Mutational analysis of a minibinder against a bacterial DUF3768 protein

The target is a bacterial DUF3768 domain-containing protein: MDGNDTTTHAHMPTSRTSRIAYLNDELRCHLRGGQLAVTYGILDFHGGVYVPEILERVRAFSDFSADNDPYYERDFGAFDFLGHRINWKIDYYDLDMRYRSTDPADPAITIRLLTVMLAAEY

The starting design is a 64-residue minibinder: MKAILPYKYKGKEHIKELPEGSSIIENEDESLTFSVPFPDGILIVFTLGSDDDDNDALLIFDFN

Here is the predicted structure of the unmutated complex.
Amino acid sequence: MDGNDTTTHAHMPTSRTSRIAYLNDELRCHLRGGQLAVTYGILDFHGGVYVPEILERVRAFSDFSADNDPYYERDFGAFDFLGHRINWKIDYYDLDMRYRSTDPADPAITIRLLTVMLAAEY
Amino acid sequence: MKAILPYKYKGKEHIKELPEGSSIIENEDESLTFSVPFPDGILIVFTLGSDDDDNDALLIFDFN
């Protein structure tokens, strides 16, 4: 007499957005799985002596809200630093760095780039 | 104790206290070498100001 238990899966797969945000945090907070670019405006300000503190502020950034992170990817932030507006942003490229990645949740086909810049440079 | 860096910017003298674990070292050619620690033992090291060109470039580091 056959008896199969039907198992209800209590887990949902991690959403694609949660995976993107995780990979973005891995890069921003731990410098893993991507590239870091620091632009001229950051490097020129006081001859670059504030680069360490600016990178620390980027690493420690936690001011995400529905207003500035509406898609929950944690791919952008901004803060004031010594009278300047600093932006950081994560972009997702294909492996040729020609177009946006077709799946930013897949690091095997994505080059993830964190850029730290003055807001005025954008 | 944090390291101290005296430097000049726009004709003024400055003294900067560096974040814990960071260093900035002035080289003989007046360039600066930066060391910036990140969690998990990662250290970013780079040099600025060793070239007499305009420095419109950005610095790019690859972490795979």
């Amino acid at each position: 007499m056959d008896g199969n238990d039907t198992t209800t899966h209590a887990h949902m797969p991690t959403s694609r957005t949660s995976r993107i945000a995780y990979l973005n945090d891995e890069l921003r907070c731990h410098l893993r799985g991507g590239q870091l670019a620091v632009t001229y405006g950051i490097l020129d300000f006081h001859g670059g002596v504030y680069v360490p503190e600016i990178l620390e502020r980027v690493r420690a950034f936690s001011d995400f809200s529905a207003d500035n992170d509406p898609y929950y990817e944690r791919d952008f932030g901004a803060f004031d630093f010594l009278g300047h507006r600093i932006n950081w942003k994560i972009d997702y490229y294909d492996l040729d760095m020609r177009y946006r990645s077709t799946d930013p949740a897949d690091p095997a086909i994505t080059i993830r780039l964190l850029t730290v810049m003055l807001a005025a440079e954008y | 104790m944090k390291a101290i860096l005296p430097y000049k910017y726009k004709g003024k003298e400055h003294i900067k206290e560096l974040p814990e674990g960071s260093s900035i070292i002035e080289n003989e050619d007046e360039s600066l070498t930066f060391s910036v620690p990140f969690p998990d033992g990662i250290l970013i090291v780079f040099t600025l100001g060793s070239d007499d060109d305009d420095n419109d470039a950005l610095l790019i580091f690859d972490f795979n």

The site comprises a target strand from Gln35 to Thr39, the preceding loop around Leu31, and a largely helical stretch presenting Tyr40, Leu43, Val49, Val51, Pro52 and Leu55. The binder pairs its third strand with the target strand and covers the neighboring surface with mostly hydrophobic side chains. All structures and binding effects described here are computed, not measured.

The first design, L59W, is a poorer predicted binder than the start. Binder Leu59, in the third strand, forms a backbone hydrogen bond with target Val38 and rests against target Leu43. The tryptophan variant cannot be placed reliably, which suggests that an indole is too bulky beside the paired strands.

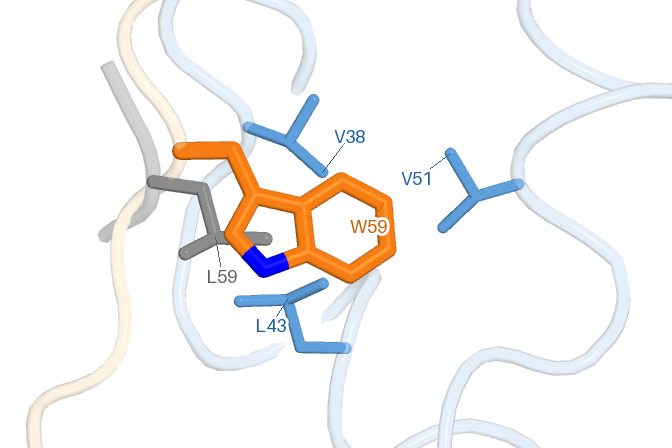
L59W near target Val38, Leu43 and Val51, with the old side chain gray, the new one orange and target residues blue. The close-ups each come from a single predicted structure, whose polar contacts are dashed; a bond that most other predictions lack is treated as absent in the text.

D40L/F61V is strongly disfavored by the calculation. Binder loop residue Asp40 originally forms a hydrogen bond with target His30 and a salt bridge with Arg32, while binder Phe61 meets target Leu36 through both backbone pairing and packing. Leucine lacks the carboxylate and valine offers less surface than phenylalanine, but no dependable complex emerges to separate these effects.

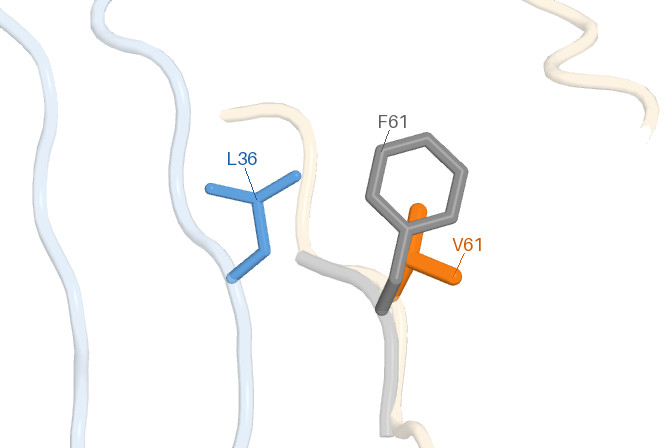
F61V beside target Leu36.

K16Y is predicted to diminish binding sharply. Lys16, in the binder's second strand, lies against target Val49 and Tyr50 and forms a salt bridge with Glu53. Tyrosine cannot reproduce that combination of flexible chain and positive tip, a plausible cause of the loss, although its own placement is uncertain.

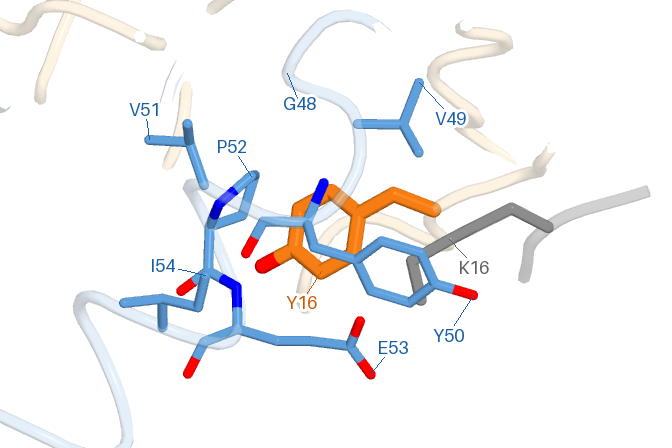
K16Y, superimposed on the earlier pose, near target Val49, Tyr50 and Glu53.

F61Y gives a far poorer predicted binder. The mutation adds only a hydroxyl to the third-strand ring that contacts target Leu36, yet the binding mode becomes unclear. The hydrophobic surroundings may offer that group neither room nor a hydrogen-bond partner.

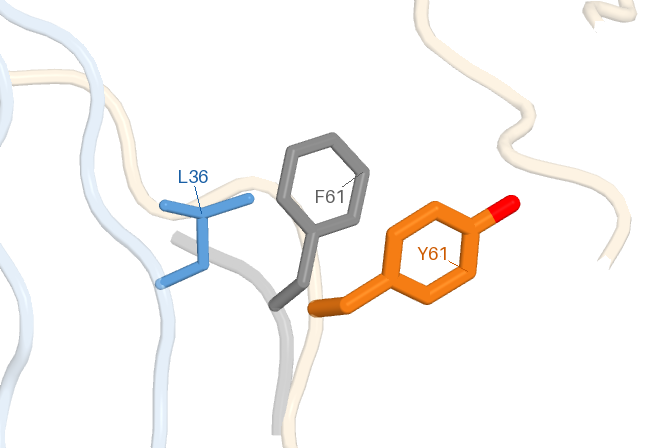
F61Y next to target Leu36.

The calculation strongly disfavors P39E/N55S. Both positions lie in binder loops, where Pro39 leans on target Arg59 and Asn55 has no persistent partner. Glutamate could in principle pair with arginine, but no trustworthy structure supports this. Loss of proline's rigidity may matter, as may the serine.

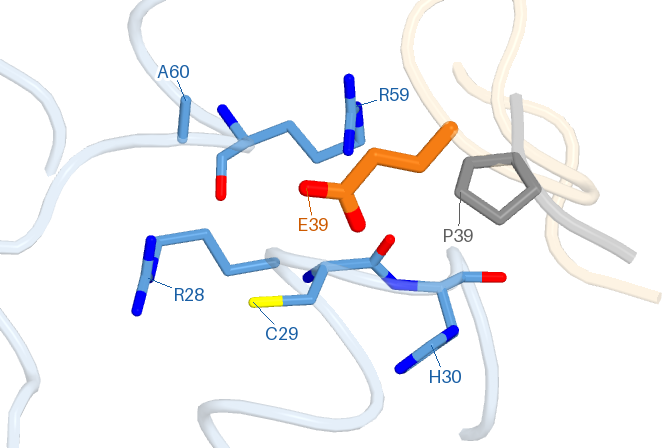
P39E, overlaid on the earlier pose, near target Arg28, His30 and Arg59.

With F38R/D62Y, predicted binding is greatly diminished. Binder Phe38 reaches from a loop to target Leu31, Leu55 and Arg59, and binder Asp62 lies against target Gln35. The new contacts cannot be assigned. Arginine probably suits a patch of leucines and positive charge badly, though the tyrosine could also contribute.

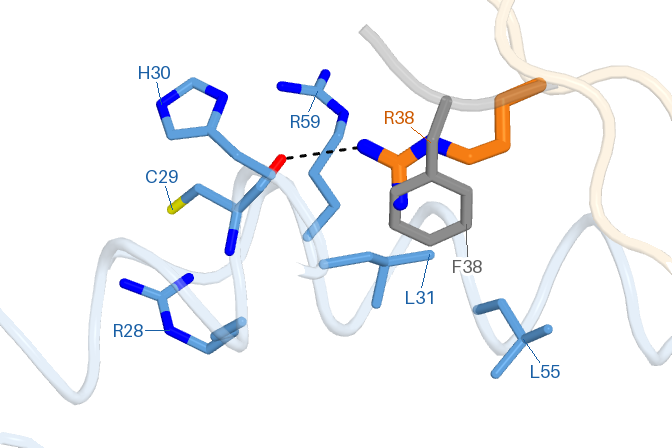
F38R among target Leu31, Leu55 and Arg59.

N55L/D56K is a much poorer predicted binder. Binder Asn55 has no lasting contact, and Asp56, in the third strand, only grazes target Tyr40. The variant has no well-defined placement, and these sparse contacts do not explain the loss.

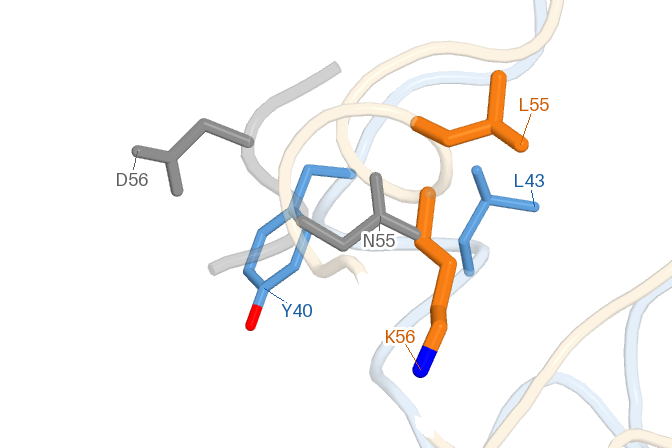
N55L/D56K, mapped onto the earlier pose, with target Tyr40 and Leu43.

F34N/N55L is heavily disfavored by the calculation. Binder loop residue Phe34 covers target Gly48 and Val49, a nonpolar surface that a small amide would probably cover less well. However, the new complex is uncertain, and N55L also appears in the preceding design, so the loss cannot be assigned to position 34 alone.

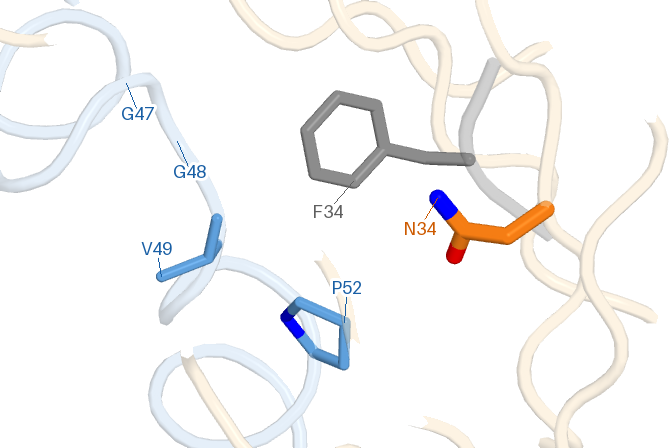
F34N, set on the earlier pose, near target Gly48, Val49 and Pro52.

K16L/L59F is predicted to diminish binding greatly. Leucine cannot keep the salt bridge from binder Lys16 to target Glu53, and phenylalanine enlarges the binder side chain that meets target Leu43. No reliable arrangement results. Either mutation could be responsible, given the single mutations at these positions.

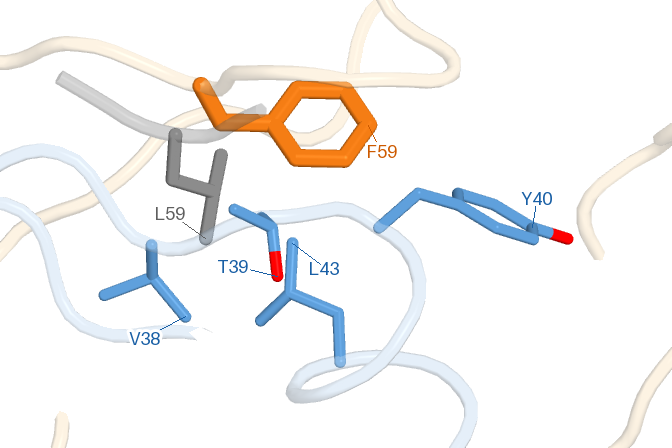
L59F with target Val38, Thr39, Tyr40 and Leu43.

Y9T/D62G yields a far poorer predicted binder. Tyr9, in the binder's first strand, contacts target Phe45 and His46, while binder Asp62 contacts target Gln35. Both mutations remove packing surface, and glycine may loosen the third strand, but the modelled complex is too uncertain to confirm either effect. The start remains the best design so far.

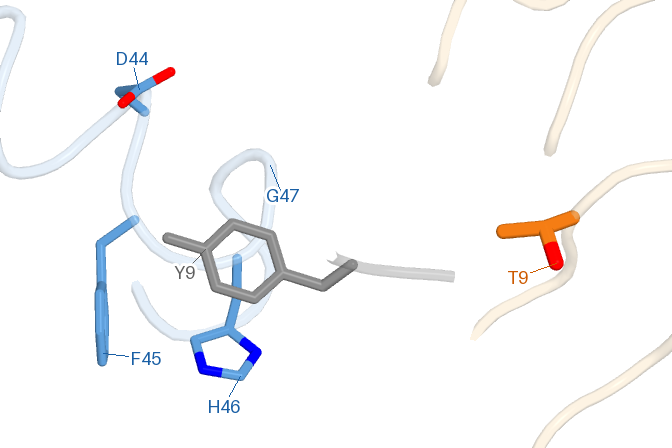
Y9T, superimposed on the earlier pose, near target Phe45 and His46.

E28D/S50A is favored by the calculation and becomes the best design so far. Neither binder loop position holds a steady target contact before or after mutation. Elsewhere, binder Leu5 leaves target Val49, and binder Tyr7 loses its hydrogen bond and packing with target His46. The contacts do not account for the gain. Both mutations carry forward.

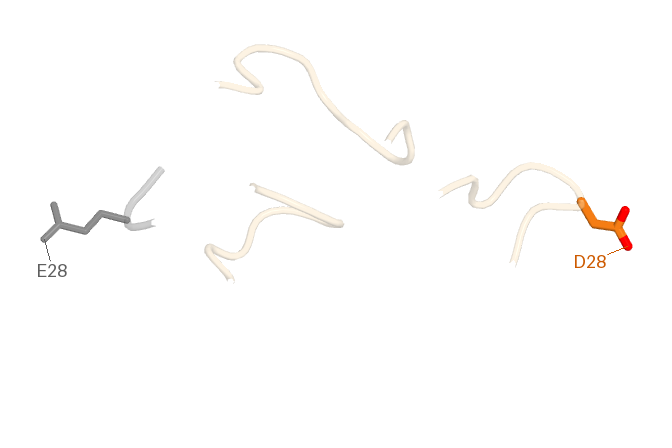
E28D, with the old binder overlaid on the new pose and no target residue near enough to draw.

On this background, F46P/N55Y is a far poorer predicted binder. In the best design so far, binder Phe46 now contacts target Leu43, rather than Val51 as at the start, and binder Asn55 contacts target Tyr40. The variant cannot be positioned with confidence. Proline removes an aromatic surface and constrains the loop, while tyrosine might crowd target Tyr40.

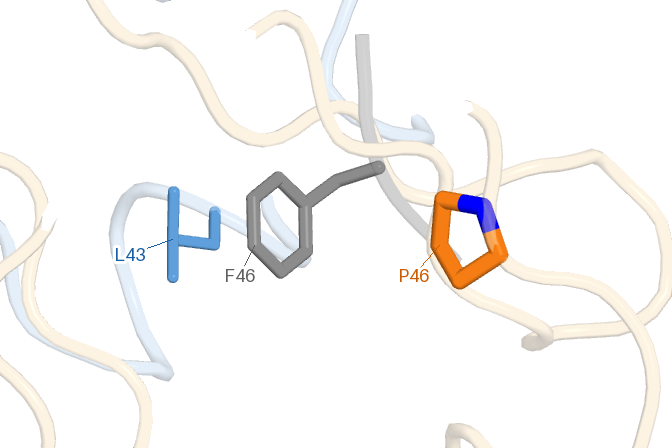
F46P, placed on the earlier pose, beside target Leu43.

Predicted binding diminishes steeply with F38M/L59P. Binder Phe38 at this stage covers target Leu31, Leu36 and Leu55, and binder Leu59 still pairs with target Val38. Proline has no backbone amide hydrogen and fits strands poorly, so disrupted pairing is a reasonable inference. The new geometry is unresolved, however, and methionine's share is unknown.

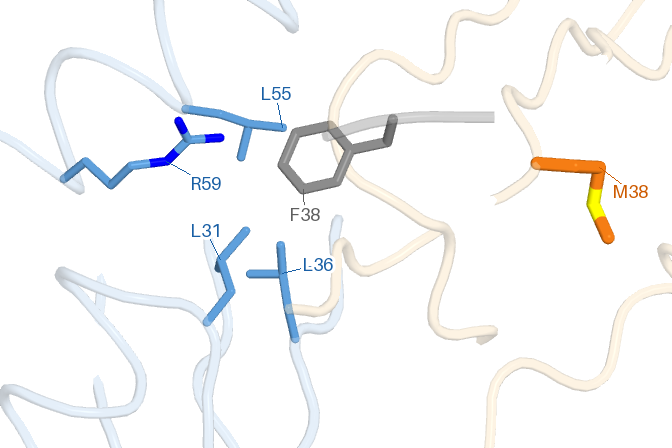
F38M, overlaid on the earlier pose, among target Leu31, Leu36, Leu55 and Arg59.

D52P is disfavored by the calculation. Binder loop residue Asp52 forms a hydrogen bond with target Tyr40, whereas proline only brushes that residue. Binder Tyr7 regains its hydrogen bond and packing with target His46 and also contacts Val49, but this apparently does not offset the lost polar contact or a stiffer loop.

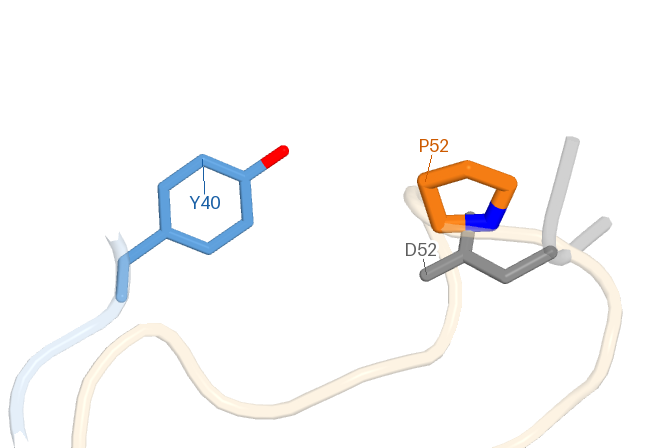
D52P near target Tyr40, with the old binder superimposed on the new pose.

I42M/F61S makes a much poorer predicted binder. Binder Ile42 sits in a loop against target Pro52, and binder Phe61 against target Leu36; the replacements have no dependable placement. Methionine's effect is not isolated, but serine joins valine and tyrosine in suggesting that position 61 needs a large, wholly nonpolar side chain.

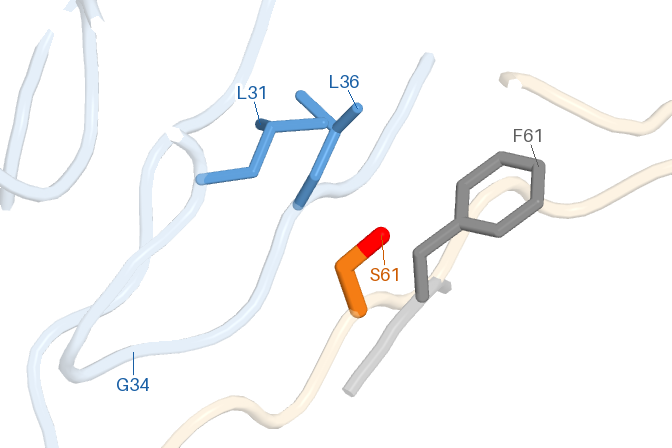
F61S with target Leu31, Gly34 and Leu36.

I25T/D40K is predicted to boost binding, and both mutations are kept. Neither loop position contacts the target consistently before or after, binder Asp40 having already lost its initial partners. A backbone hydrogen bond appears between binder Thr47 and target Gly47. A small loop adjustment may underlie the gain, which cannot be credited to either mutation alone.

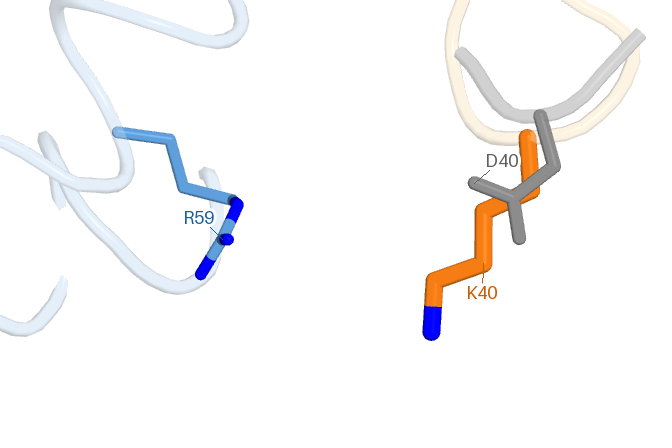
D40K with target Arg59.

E17D is a better predicted binder and becomes the best design so far. The mutation shortens an acidic side chain in the binder's second strand, with no persistent target contact in either form. Packing is lost between binder Ala57 and target Tyr40 and between binder Leu58 and target Ala37, so the contacts leave the improvement unexplained.

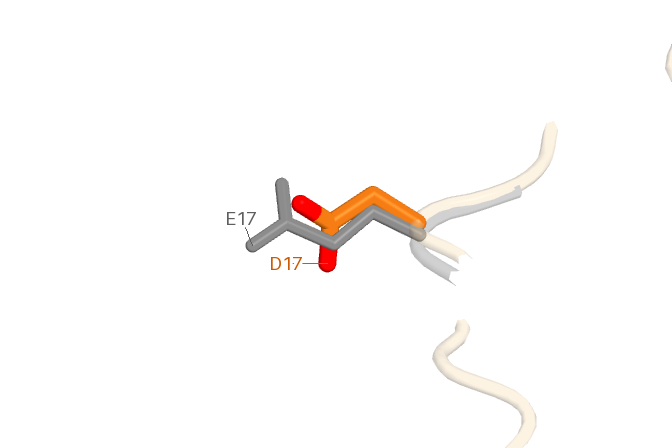
E17D, with no target residue close enough to show.

The calculation strongly disfavors I42F/A57M. Binder Phe42 contacts target Pro52 as isoleucine does. In the third strand, Met57 keeps alanine's backbone hydrogen bond with target Tyr40 and adds packing against target Tyr40 and Leu43, while binder Leu48 loses its contact with that tyrosine. Methionine may displace a more useful neighbor, or phenylalanine may fit badly; added contacts need not improve a design.

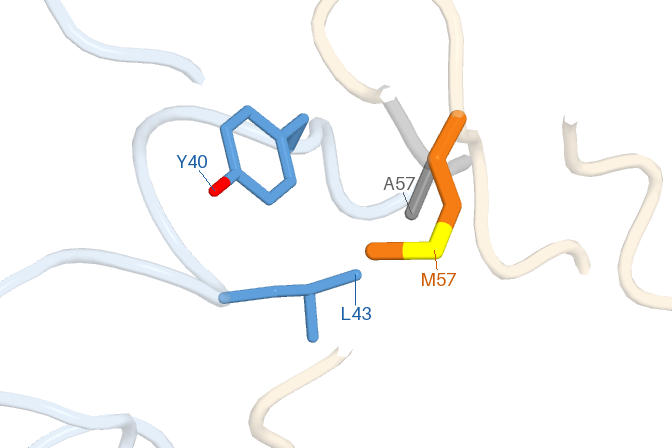
A57M beside target Tyr40 and Leu43.

I44Y is predicted to diminish binding. Both side chains at this binder loop position contact target Val51, but with tyrosine, binder Ile42 no longer rests on target Pro52. The larger, more polar ring probably disturbs the adjoining hydrophobic packing.

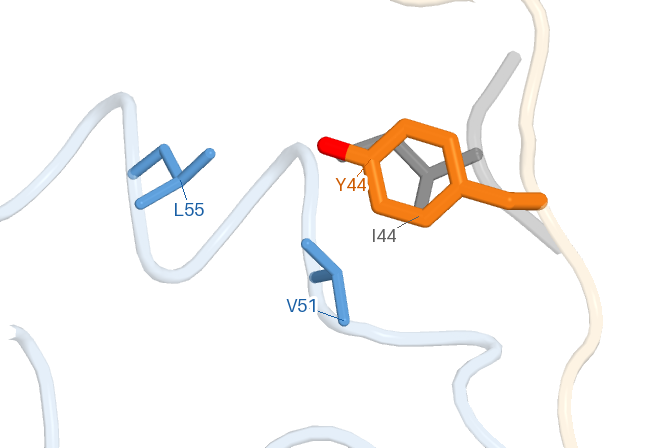
I44Y near target Val51 and Leu55.

The best design overall carries E17D/I25T/E28D/D40K/S50A and is a far better predicted binder than the start, with a confidently modelled interface: MKAILPYKYKGKEHIKDLPEGSSITENDDESLTFSVPFPKGILIVFTLGADDDDNDALLIFDFN

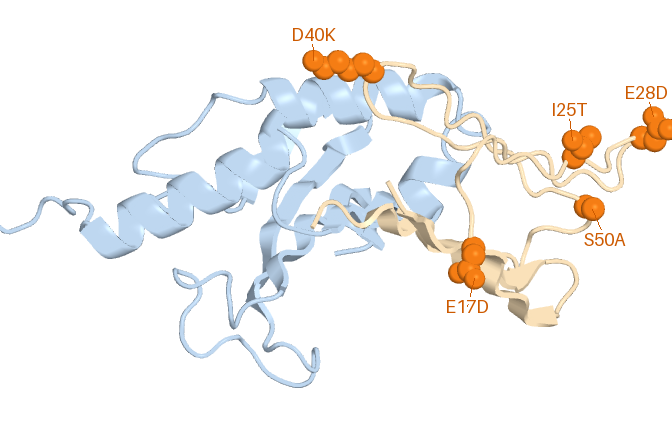
The final complex, with the target pale blue, the binder pale orange and side chains that differ from the start as orange spheres.

The predictions favor a binder that extends the target's strand through backbone hydrogen bonds: binder Ala57 with target Tyr40, Leu59 with target Val38, Phe61 with target Leu36, and Phe63 with target Gly33 and Gly34. Binder Thr47 adds a backbone link to target Gly47. Hydrophobic packing flanks this pairing, with binder Phe38 and Phe63 on target Leu31 and Leu36, binder Ile42 and Ile44 on target Pro52 and Val51, binder Phe46 on target Leu43, and binder Leu48 on target Tyr40.

Single mutations give the clearest predicted preferences: a medium-sized aliphatic side chain at binder positions 44 and 59, an aromatic ring without a hydroxyl at 61, and hydrogen-bonding aspartate over proline at 52, although in the final model that aspartate instead lies near the like-charged target Asp44. Lysine is preferred to tyrosine at binder position 16 in the starting design but lies outside the final interface. Evidence for keeping binder Phe38, Phe46 and the small Ala57 comes only from paired mutations. Overall, the calculations favor keeping extra bulk, polarity and proline out of the hydrophobic contacts and paired strand; every retained mutation lies at a position without steady target contact at the time, though such positions are not guaranteed to tolerate change.